# Antibody variants against a plasmid stabilization protein

The target was a plasmid stabilization system protein from Pseudomonadota, or possibly one domain of it.

Target sequence: MPRIIITEGATQGLERCRLFLAEKSPLAAARAARAIAQQFELLETEPEIGRPWEEFPQLRELLIPFGDSGFVALYRYEPNDNALYVLAFRHQKEAGY

Starting antibody Fv: VH: EVQLVQSGAEVKKPGSSVKVSCKASGGNFNDYVYSWVRQAPGQGLEWMGVILPLLDMTNYAQKFQGRVTITADESTSTAYMELSSLRSEDTAVYYCARRARKVNLYDSWGQGTLVTVSS VL: NFMLTQPHSVSESPGKTVTISCTRSSGSIGDSSVQWYQQRPGSAPTTVIYEDSKRPSGVPDRFSGSIDSSSNSASLTISGLKTEDEADYYCQSFDRSLRQNVFGGGTKLTVL

Predicted structure:
């Protein structure tokens, strides 16, 4: 099982999403945090579940459902290092990372 | 309106380098990948490589590995392709093309840049 | 690694239907999606089919794409042929082992 490493870019995206939700509903922010944590745990057992990018096949995007929308995590799986790096994070409705 | 505008034609001597620019308008520059494709006179299309500006990641065709460098400048929304150690067989029209990361659709192509390599 | 083989040229009369083949030399045609590009003389290519059979906005529905697993090929079909369809056509797919895009050799379509 790969070690899951949250990079600075992903930490910034996670915090942006948390602050946006917490301002509207602290309960929604807490539920989103649990949903995200559960999906990151899934990456430990199924590191290739995210949709790969063709020209950059080490890059994958994981869709994390939440309510009627969700989140997207951009990650890189390095099997030779037994590690998985979460590189960026956003809400599905954001324009980009 | 999505547009890719490339730099003008160039005439180069063998052994020199050329750097072609591709300025993008429309959309978020970082949401796309930018590919470079060339076409020698009377010949077909040949893929050279690609850049993902979001992560500054590149992937080059084996044939060009070591001679091609693809870069991007987010502040100007411009991708670049530099080809070094030019030979006469590098005479071609060089195209940039833009693709959204989640679909295999090149939704815009540049007008092409003719590079002529002659002694 | 693989090659994509297209006929060098095809011709057909206006109003008729033409099919351009794209045969993959090794591995399965289904391993990666197939795109089709149209290139008129002196112009940049434009996409007419992506992801095997999808049309970009603005491409007429007389352009269609298909995959045939048994012949390991993709096909571009143009029905109701018009003189403006006269162009070079390229198929393209992705080689996962080399991490490279691969173009077919191109097909010159003449509308007589």
């Amino acid at each position: 099982m790969p070690r899951i490493i949250i990079t600075e870019g992903a930490t910034q995206g996670l915090e942006r999403c948390r602050l946006f939700l917490a301002e509207k509903s602290p309960l929604a922010a807490a539920r989103a945090a649990r949903a995200i944590a559960q999906q990151f745990e899934l990456l430990e057992t199924e590191p290739e579940i995210g949709r790969p990018w063709e020209e950059f096949p080490q890059l994958r995007e994981l869709l994390i459902p939440f309510g009627d929308s969700g989140f997207v995590a951009l990650y890189r799986y390095e099997p030779n290092d037994n590690a998985l790096y979460v590189l960026a994070f956003r809400h599905q409705k954001e324009a980009g990372y | 309106e999505v547009q890719l505008v490339q730099s003008g034609a160039e005439v180069k001597k063998p052994g020199s380098s050329v750097k072609v620019s591709c300025k993008a308008s429309g959309g978020n520059f970082n949401d796309y990948v930018y590919s470079w494709v060339r076409q020698a006179p009377g010949q077909g299309l040949e893929w050279m490589g690609v850049i993902l500006p979001l992560l500054d990641m590149t992937n080059y065709a084996q044939k060009f590995q070591g001679r091609v460098t693809i870069t991007a400048d987010e502040s100007t929304s411009t991708a670049y392709m530099e080809l070094s150690s030019l030979r006469s067989e590098d005479t071609a029209v060089y195209y940039c093309a833009r693709r959204a990361r989640k679909v295999n659709l090149y939704d815009s192509w540049g007008q092409g840049t003719l590079v002529t390599v002659s002694s | 690694n693989f090659m994509l083989t297209q006929p060098h040229s095809v011709s057909e009369s206006p109003g008729k239907t033409v099919t351009i083949s794209c045969t993959r030399s090794s591995g399965s045609i289904g391993d990666s999606s197939v795109q089709w590009y149209q290139q008129r003389p002196g112009s940049a290519p434009t996409t007419v089919i992506y992801e095997d059979s999808k049309r970009p906005s603005g491409v007429p529905d007389r352009f269609s794409g298909s995959i045939d697993s048994s012949s390991n090929s993709a096909s571009l079909t143009i029905s109701g042929l018009k003189t403006e369809d006269e162009a070079d056509y390229y198929c393209q797919s992705f080689d996962r082992s080399l991490r490279q895009n691969v173009f077919g050799g191109g097909t010159k379509l003449t509308v007589l």

The site combined a loop bearing Trp53, Glu54, Glu55, Phe56 and Pro57 with strand residues, including Leu59, Glu61 and Arg90, and a tail ending at Tyr97. Target residues carry no prefix here, while H: and L: mark the binder's heavy and light chains, each numbered sequentially. All structures and binding outcomes came from computational prediction, and none was measured.

## The heavy-chain loops and CDR-L3

In step 1, predicted affinity increased as a result of H:D31N/H:K102R. H:Lys102 had made no lasting contact, whereas the arginine lay against Leu63 and Val72 and hydrogen-bonded through its backbone to Arg51. H:Asn31 gave up the aspartate's contact with Gly96 and only grazed Arg90 and Ala95. The new packing may have helped, although neither mutation was tested alone. This variant became the current lead.

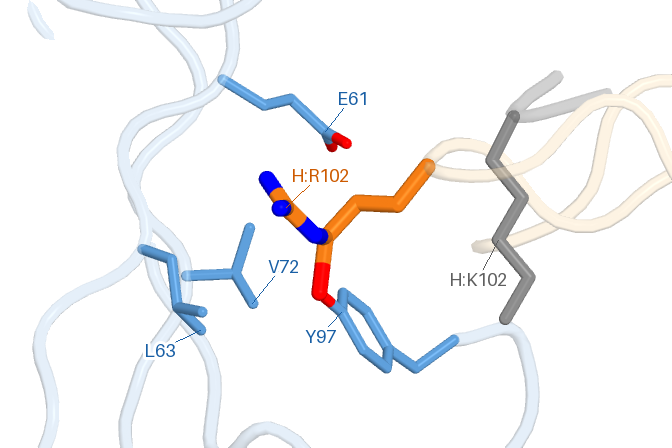
H:K102R near Glu61, Leu63, Val72 and Tyr97, with the old side chain gray, the new one orange and target residues blue. In every panel, a dashed line is a polar contact in that particular model; only those that persist from model to model count as bonds in the text.

In step 2, with the binder carrying H:N28L/L:R96H, affinity was predicted to hold about steady. H:Leu28 reached Ala95, and H:Arg101 gained a backbone hydrogen bond with Gly96. Meanwhile, L:His96 replaced a salt bridge to Glu54 with a hydrogen bond and packing. Gains and losses may have balanced, and neither mutation was kept.

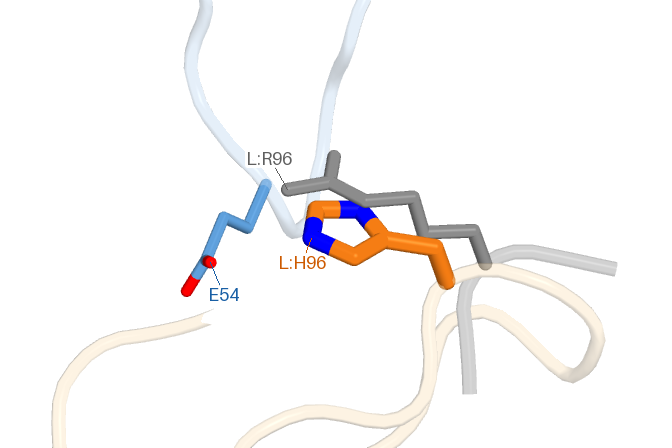
L:R96H beside the target's Glu54.

Carrying H:L52R/H:L55W in step 3, the binder was impaired in modelled binding relative to the current lead. H:Leu52 had rested on Trp53 and Phe56; the arginine left Trp53 and bonded to the Tyr97 backbone. H:Trp55 added Leu87 to existing contacts with Leu59 and Leu74. The binder shifted, and H:Arg101 lost Trp53 and Glu61. Extra charge and bulk together probably suited this hydrophobic patch poorly, and both mutations were dropped.

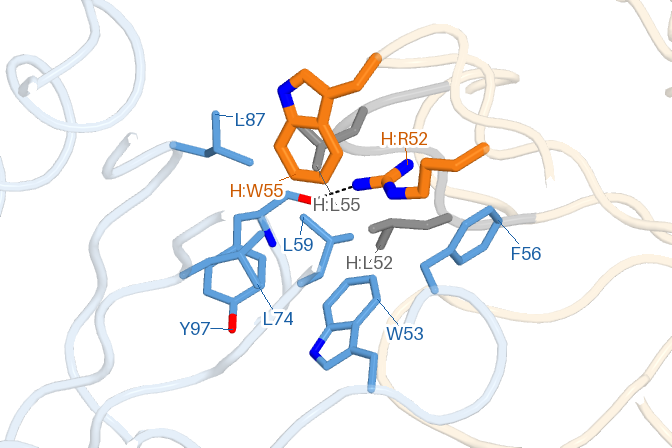
H:L52R/H:L55W among Trp53, Phe56, Leu59, Leu74, Leu87 and Tyr97.

## Around the acidic loop and the tail

In step 4, H:N59Q/L:R99Y appeared inconsequential for predicted binding. H:Gln59 preserved the asparagine's contacts with Phe56 and the Glu55 backbone, as a similar amide might. L:Tyr99 stayed against Pro57 but lost the arginine's bond to the Glu55 backbone, perhaps offset by a new bond from L:Asn101 to Glu55. The current lead stood.

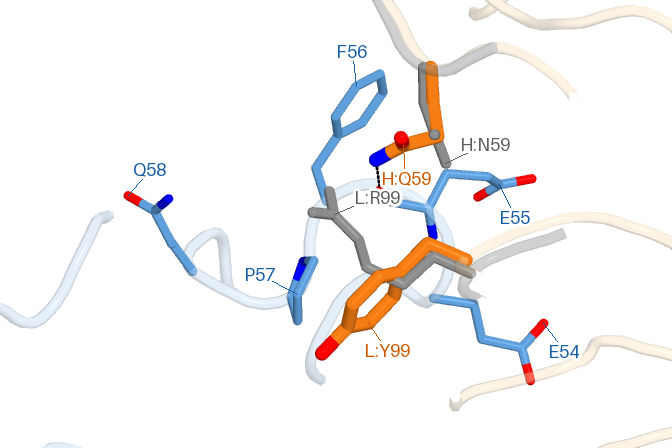
H:N59Q/L:R99Y along the target loop from Glu54 to Gln58.

In the modelled complex, the H:R102L/L:R99V variant of step 5 bound about as favorably as the current lead. H:Leu102 kept the backbone bond to Arg51 and the Val72 contact, trading Leu63 for Glu61. L:Val99 held Pro57 without bonding to Glu55. H:Arg101 lost Trp53 and Glu61, but new contacts, including a hydrogen bond from H:Tyr106 to Glu55, may have compensated. The pair was set aside.

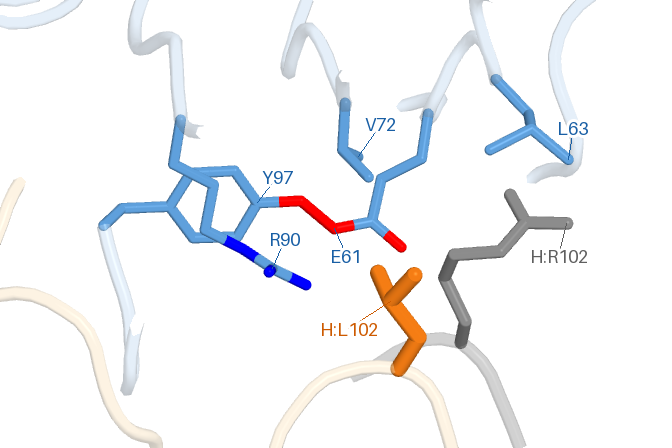
H:R102L with Glu61, Leu63, Val72, Arg90 and Tyr97.

Computed affinity held after H:Y32F/L:R96Q in step 6. Either aromatic ring only brushed Ala95, so the tyrosine hydroxyl probably contributed little. L:Gln96 lost the salt bridge to Glu54 and found no stable replacement, suggesting that this ion pair was dispensable. Neither mutation was retained.

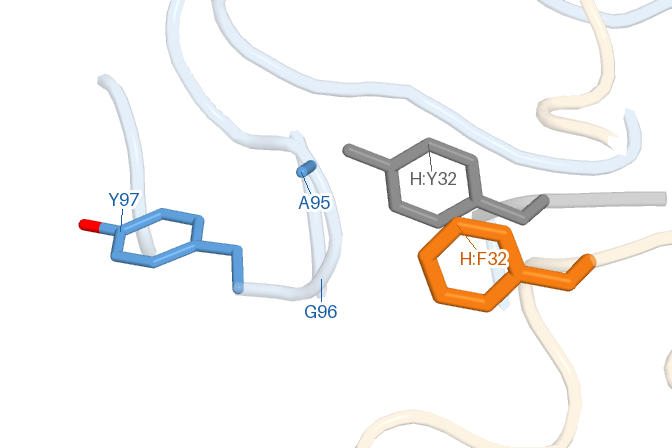
H:Y32F near Ala95, Gly96 and Tyr97.

With H:A100V/L:R96Y in step 7, affinity was expected to stay about level. H:Val100 lost a marginal contact with Tyr97, while L:Tyr96 exchanged the salt bridge for packing against Glu54 and Pro57. H:Tyr106 gained a hydrogen bond to the acidic loop as L:Ser32 and L:Arg99 lost theirs. The loop seemed to accept alternative partners, and the current lead remained.

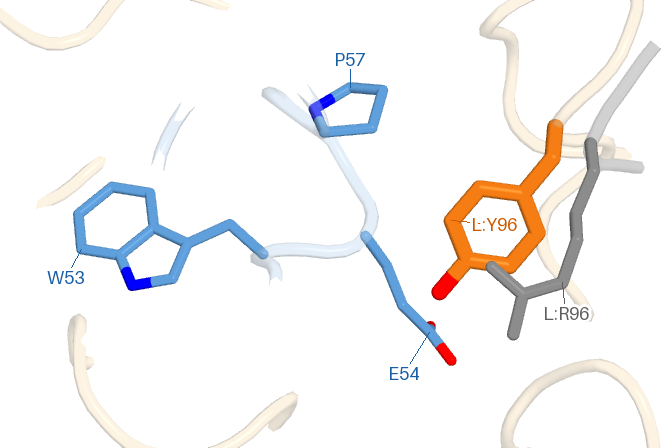
L:R96Y beside Trp53, Glu54 and Pro57.

## CDR-H3 between the loop and the strands

Carrying H:R102G/H:N104Q in step 8, the binder was weaker in predicted binding than the current lead. H:Gly102 lost the packing against Leu63 and Val72, along with the backbone bond to Arg51. H:Gln104 lacked the asparagine's hydrogen bond to Glu54, and L:Arg99 lost its bond to Glu55. Glycine's flexibility and the longer amide could both have loosened the fit. The pair was discarded.

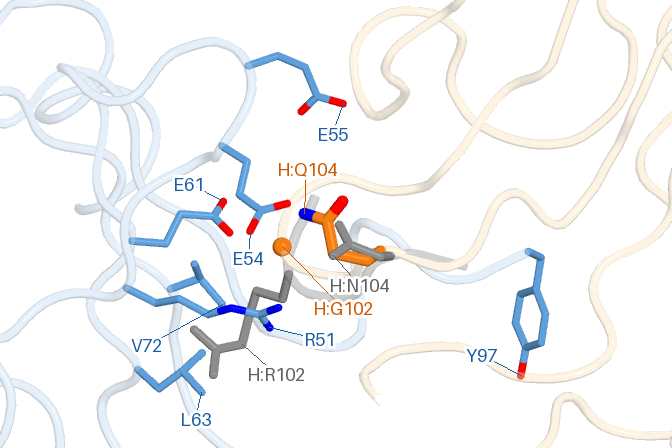
H:R102G/H:N104Q with Arg51, Glu54, Glu55, Leu63 and Val72.

In step 9, H:R101G/H:R102L appeared neutral for computed binding. H:Arg101 had packed against Trp53 and paired with Glu61, but it also sat near the positive Arg90. Glycine removed attraction and repulsion together, which may have limited the cost. H:Leu102 lay against Arg51, Trp53 and Glu61, bonding to the last through its backbone, and H:Asn31 engaged Tyr97. The variant was not adopted.

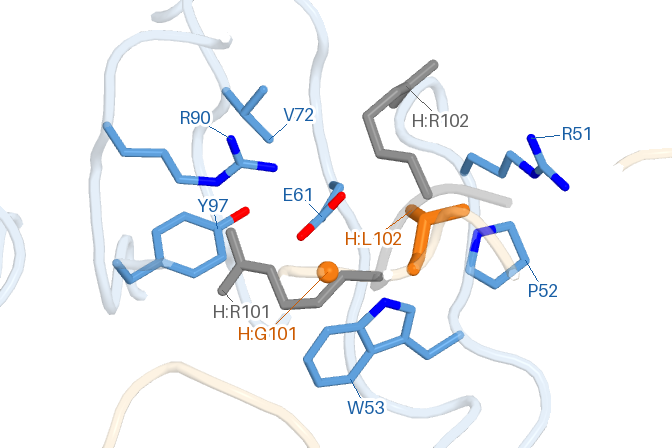
H:R101G/H:R102L among Arg51, Trp53, Glu61 and Arg90.

The H:R99K/L:R99V variant of step 10 bound more favorably than the current lead in the model. H:Lys99 preserved the salt bridge to Glu55. L:Val99 kept Pro57 and replaced a hydrogen bond to the Glu55 backbone with packing, while L:Ser32 lost its bond to Glu54. These contacts did not clearly explain the gain, and the same valine had belonged to a neutral pair in step 5. Both mutations were carried forward.

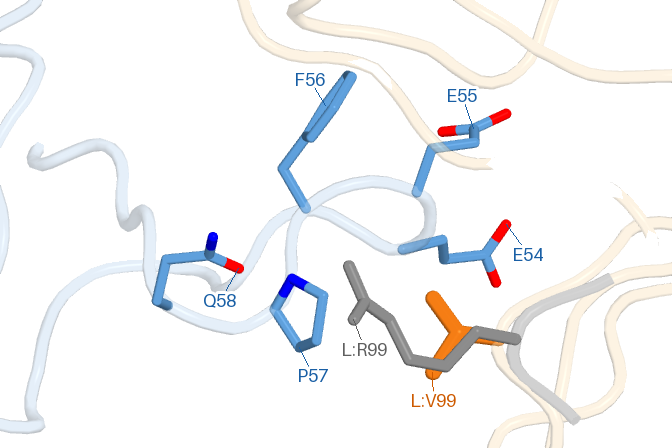
L:R99V along the target loop from Glu54 to Gln58.

As a result of H:R101K/H:R102L in step 11, predicted affinity decreased. H:Lys101 left Trp53 and Glu61 and merely skimmed Tyr97. H:Leu102 touched Arg90, losing the arginine's Tyr97 contact and backbone bond to Arg51. Leucine had been tolerated here in steps 5 and 9, where its backbone remained bonded to the target, so losing anchorage at both positions may have been the problem. The pair was rejected.

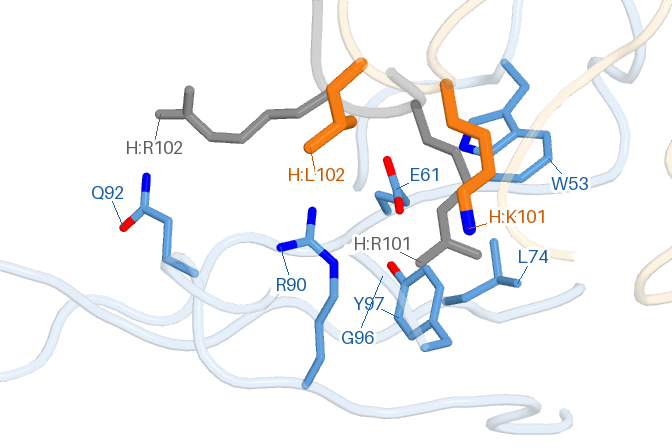
H:R101K/H:R102L with Trp53, Glu61, Arg90 and Tyr97.

## The glutamate pair and its aromatic neighbors

In step 12, with the binder carrying H:V50F/L:F94K, affinity was predicted to fall. H:Phe50 touched Glu55 and Phe56, as valine had. L:Phe94 had lain across Glu54 and Glu55; the lysine formed salt bridges with both, but H:Lys99 lost its own bridge to Glu55 and L:Val99 its packing there. Competition between the lysines, or crowding by H:Phe50, could have been responsible. Neither mutation was kept.

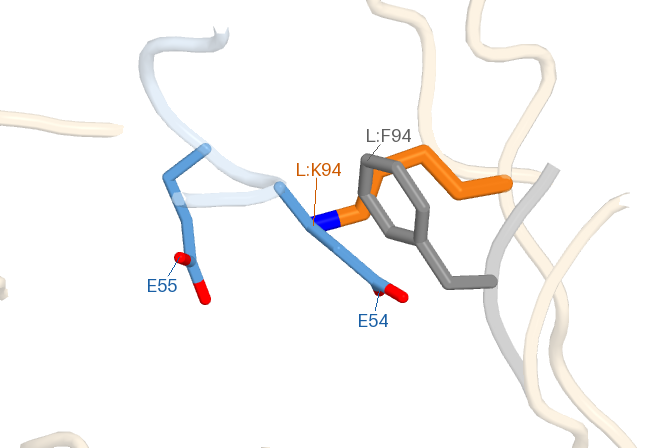
L:F94K beside Glu54 and Glu55.

Carrying H:L52F/H:T58S in step 13, the binder was essentially unchanged in modelled binding. H:Phe52 retained Trp53 and Phe56 and extended to Leu59 and Leu74, while H:Ser58, like threonine, scarcely reached Phe56. The patch seemed to accommodate a larger nonpolar group, though the added contacts brought no evident benefit. The current lead stayed.

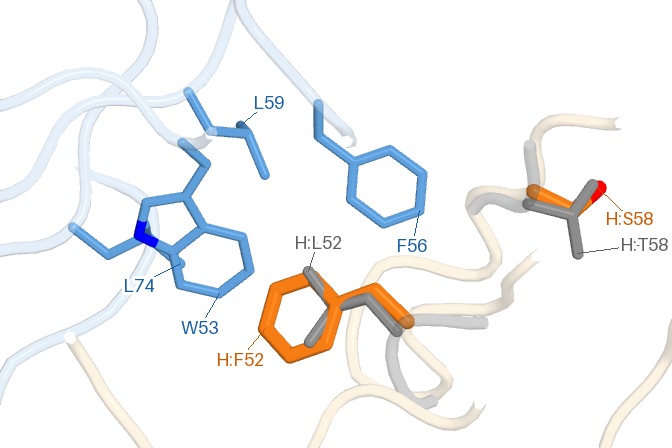
H:L52F/H:T58S near Trp53, Phe56, Leu59 and Leu74.

## The strand surface around Arg90

In step 14, H:N31W/H:R101D appeared beneficial to predicted binding. H:Trp31 exchanged a hydrogen bond to the Ala95 backbone for packing across Ala88, Phe89 and Arg90. H:Asp101 gave up Trp53 and Glu61 but replaced a like-charge approach to Arg90 with a salt bridge. H:Lys99 also gained a bridge to Glu54, although H:Arg102 now lay near Arg90. Broad aromatic packing and better charge matching plausibly contributed, in unknown shares. This variant became the current lead.

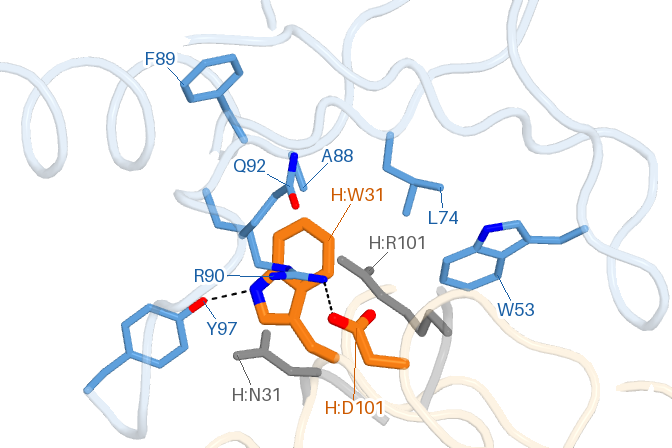
H:N31W/H:R101D with Trp53, Ala88, Phe89 and Arg90.

In the computed complex, the H:M57I/H:R102S variant of step 15 bound less favorably than the current lead. H:Met57 had spanned Phe56, Gln58 and Leu59, whereas the shorter, branched isoleucine reached only Phe56. H:Ser102 removed a positive charge near Arg90 and engaged Arg51, but lost packing against Glu61 and Leu63. H:Asp101 also came near the negative Glu61. Reduced packing and this repulsion may explain the decline, and the pair was dropped.

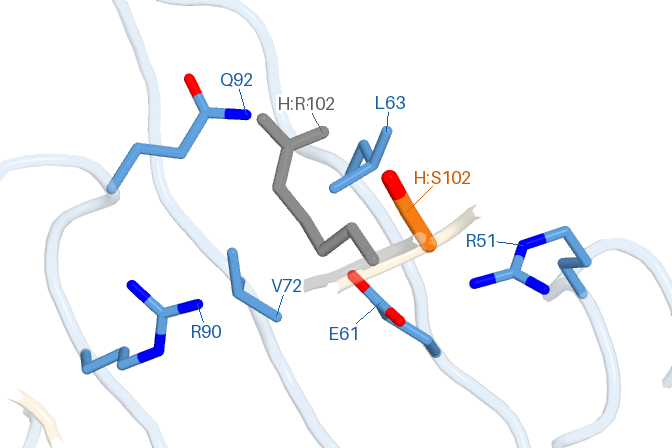
H:R102S among Arg51, Glu61, Leu63 and Arg90.

## The whole interface

The best design was that of step 14, which ranked far above the start in predicted binding and had a confidently modelled interface. It differed from the start by H:D31W/H:R99K/H:R101D/H:K102R/L:R99V.

Final sequence: VH: EVQLVQSGAEVKKPGSSVKVSCKASGGNFNWYVYSWVRQAPGQGLEWMGVILPLLDMTNYAQKFQGRVTITADESTSTAYMELSSLRSEDTAVYYCARKADRVNLYDSWGQGTLVTVSS VL: NFMLTQPHSVSESPGKTVTISCTRSSGSIGDSSVQWYQQRPGSAPTTVIYEDSKRPSGVPDRFSGSIDSSSNSASLTISGLKTEDEADYYCQSFDRSLVQNVFGGGTKLTVL

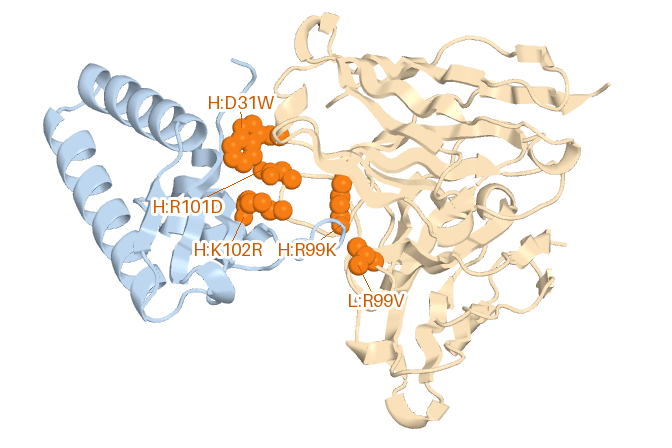
The final complex, with the target pale blue, the binder pale orange and side chains that differ from the start as orange spheres.

The predictions favored nonpolar side chains over Trp53, Phe56 and Leu59, supplied by H:Val50, H:Leu52, H:Leu55 and the long H:Met57. At Glu54 and Glu55 they favored a positive H:Lys99, supported by packing from L:Phe94 and L:Val99. Around Arg90 they favored the large aromatic H:Trp31 together with the acidic H:Asp101, and a side chain long enough to pack on the nearby strands, as H:Arg102 did. The salt bridge from L:Arg96 seemed replaceable.

Because mutations came in pairs, the features to avoid remained inferences. The predictions disfavored added charge and bulk together on the hydrophobic patch, a competing lysine in place of L:Phe94, lysine in place of H:Arg101, and very small residues in place of H:Arg102.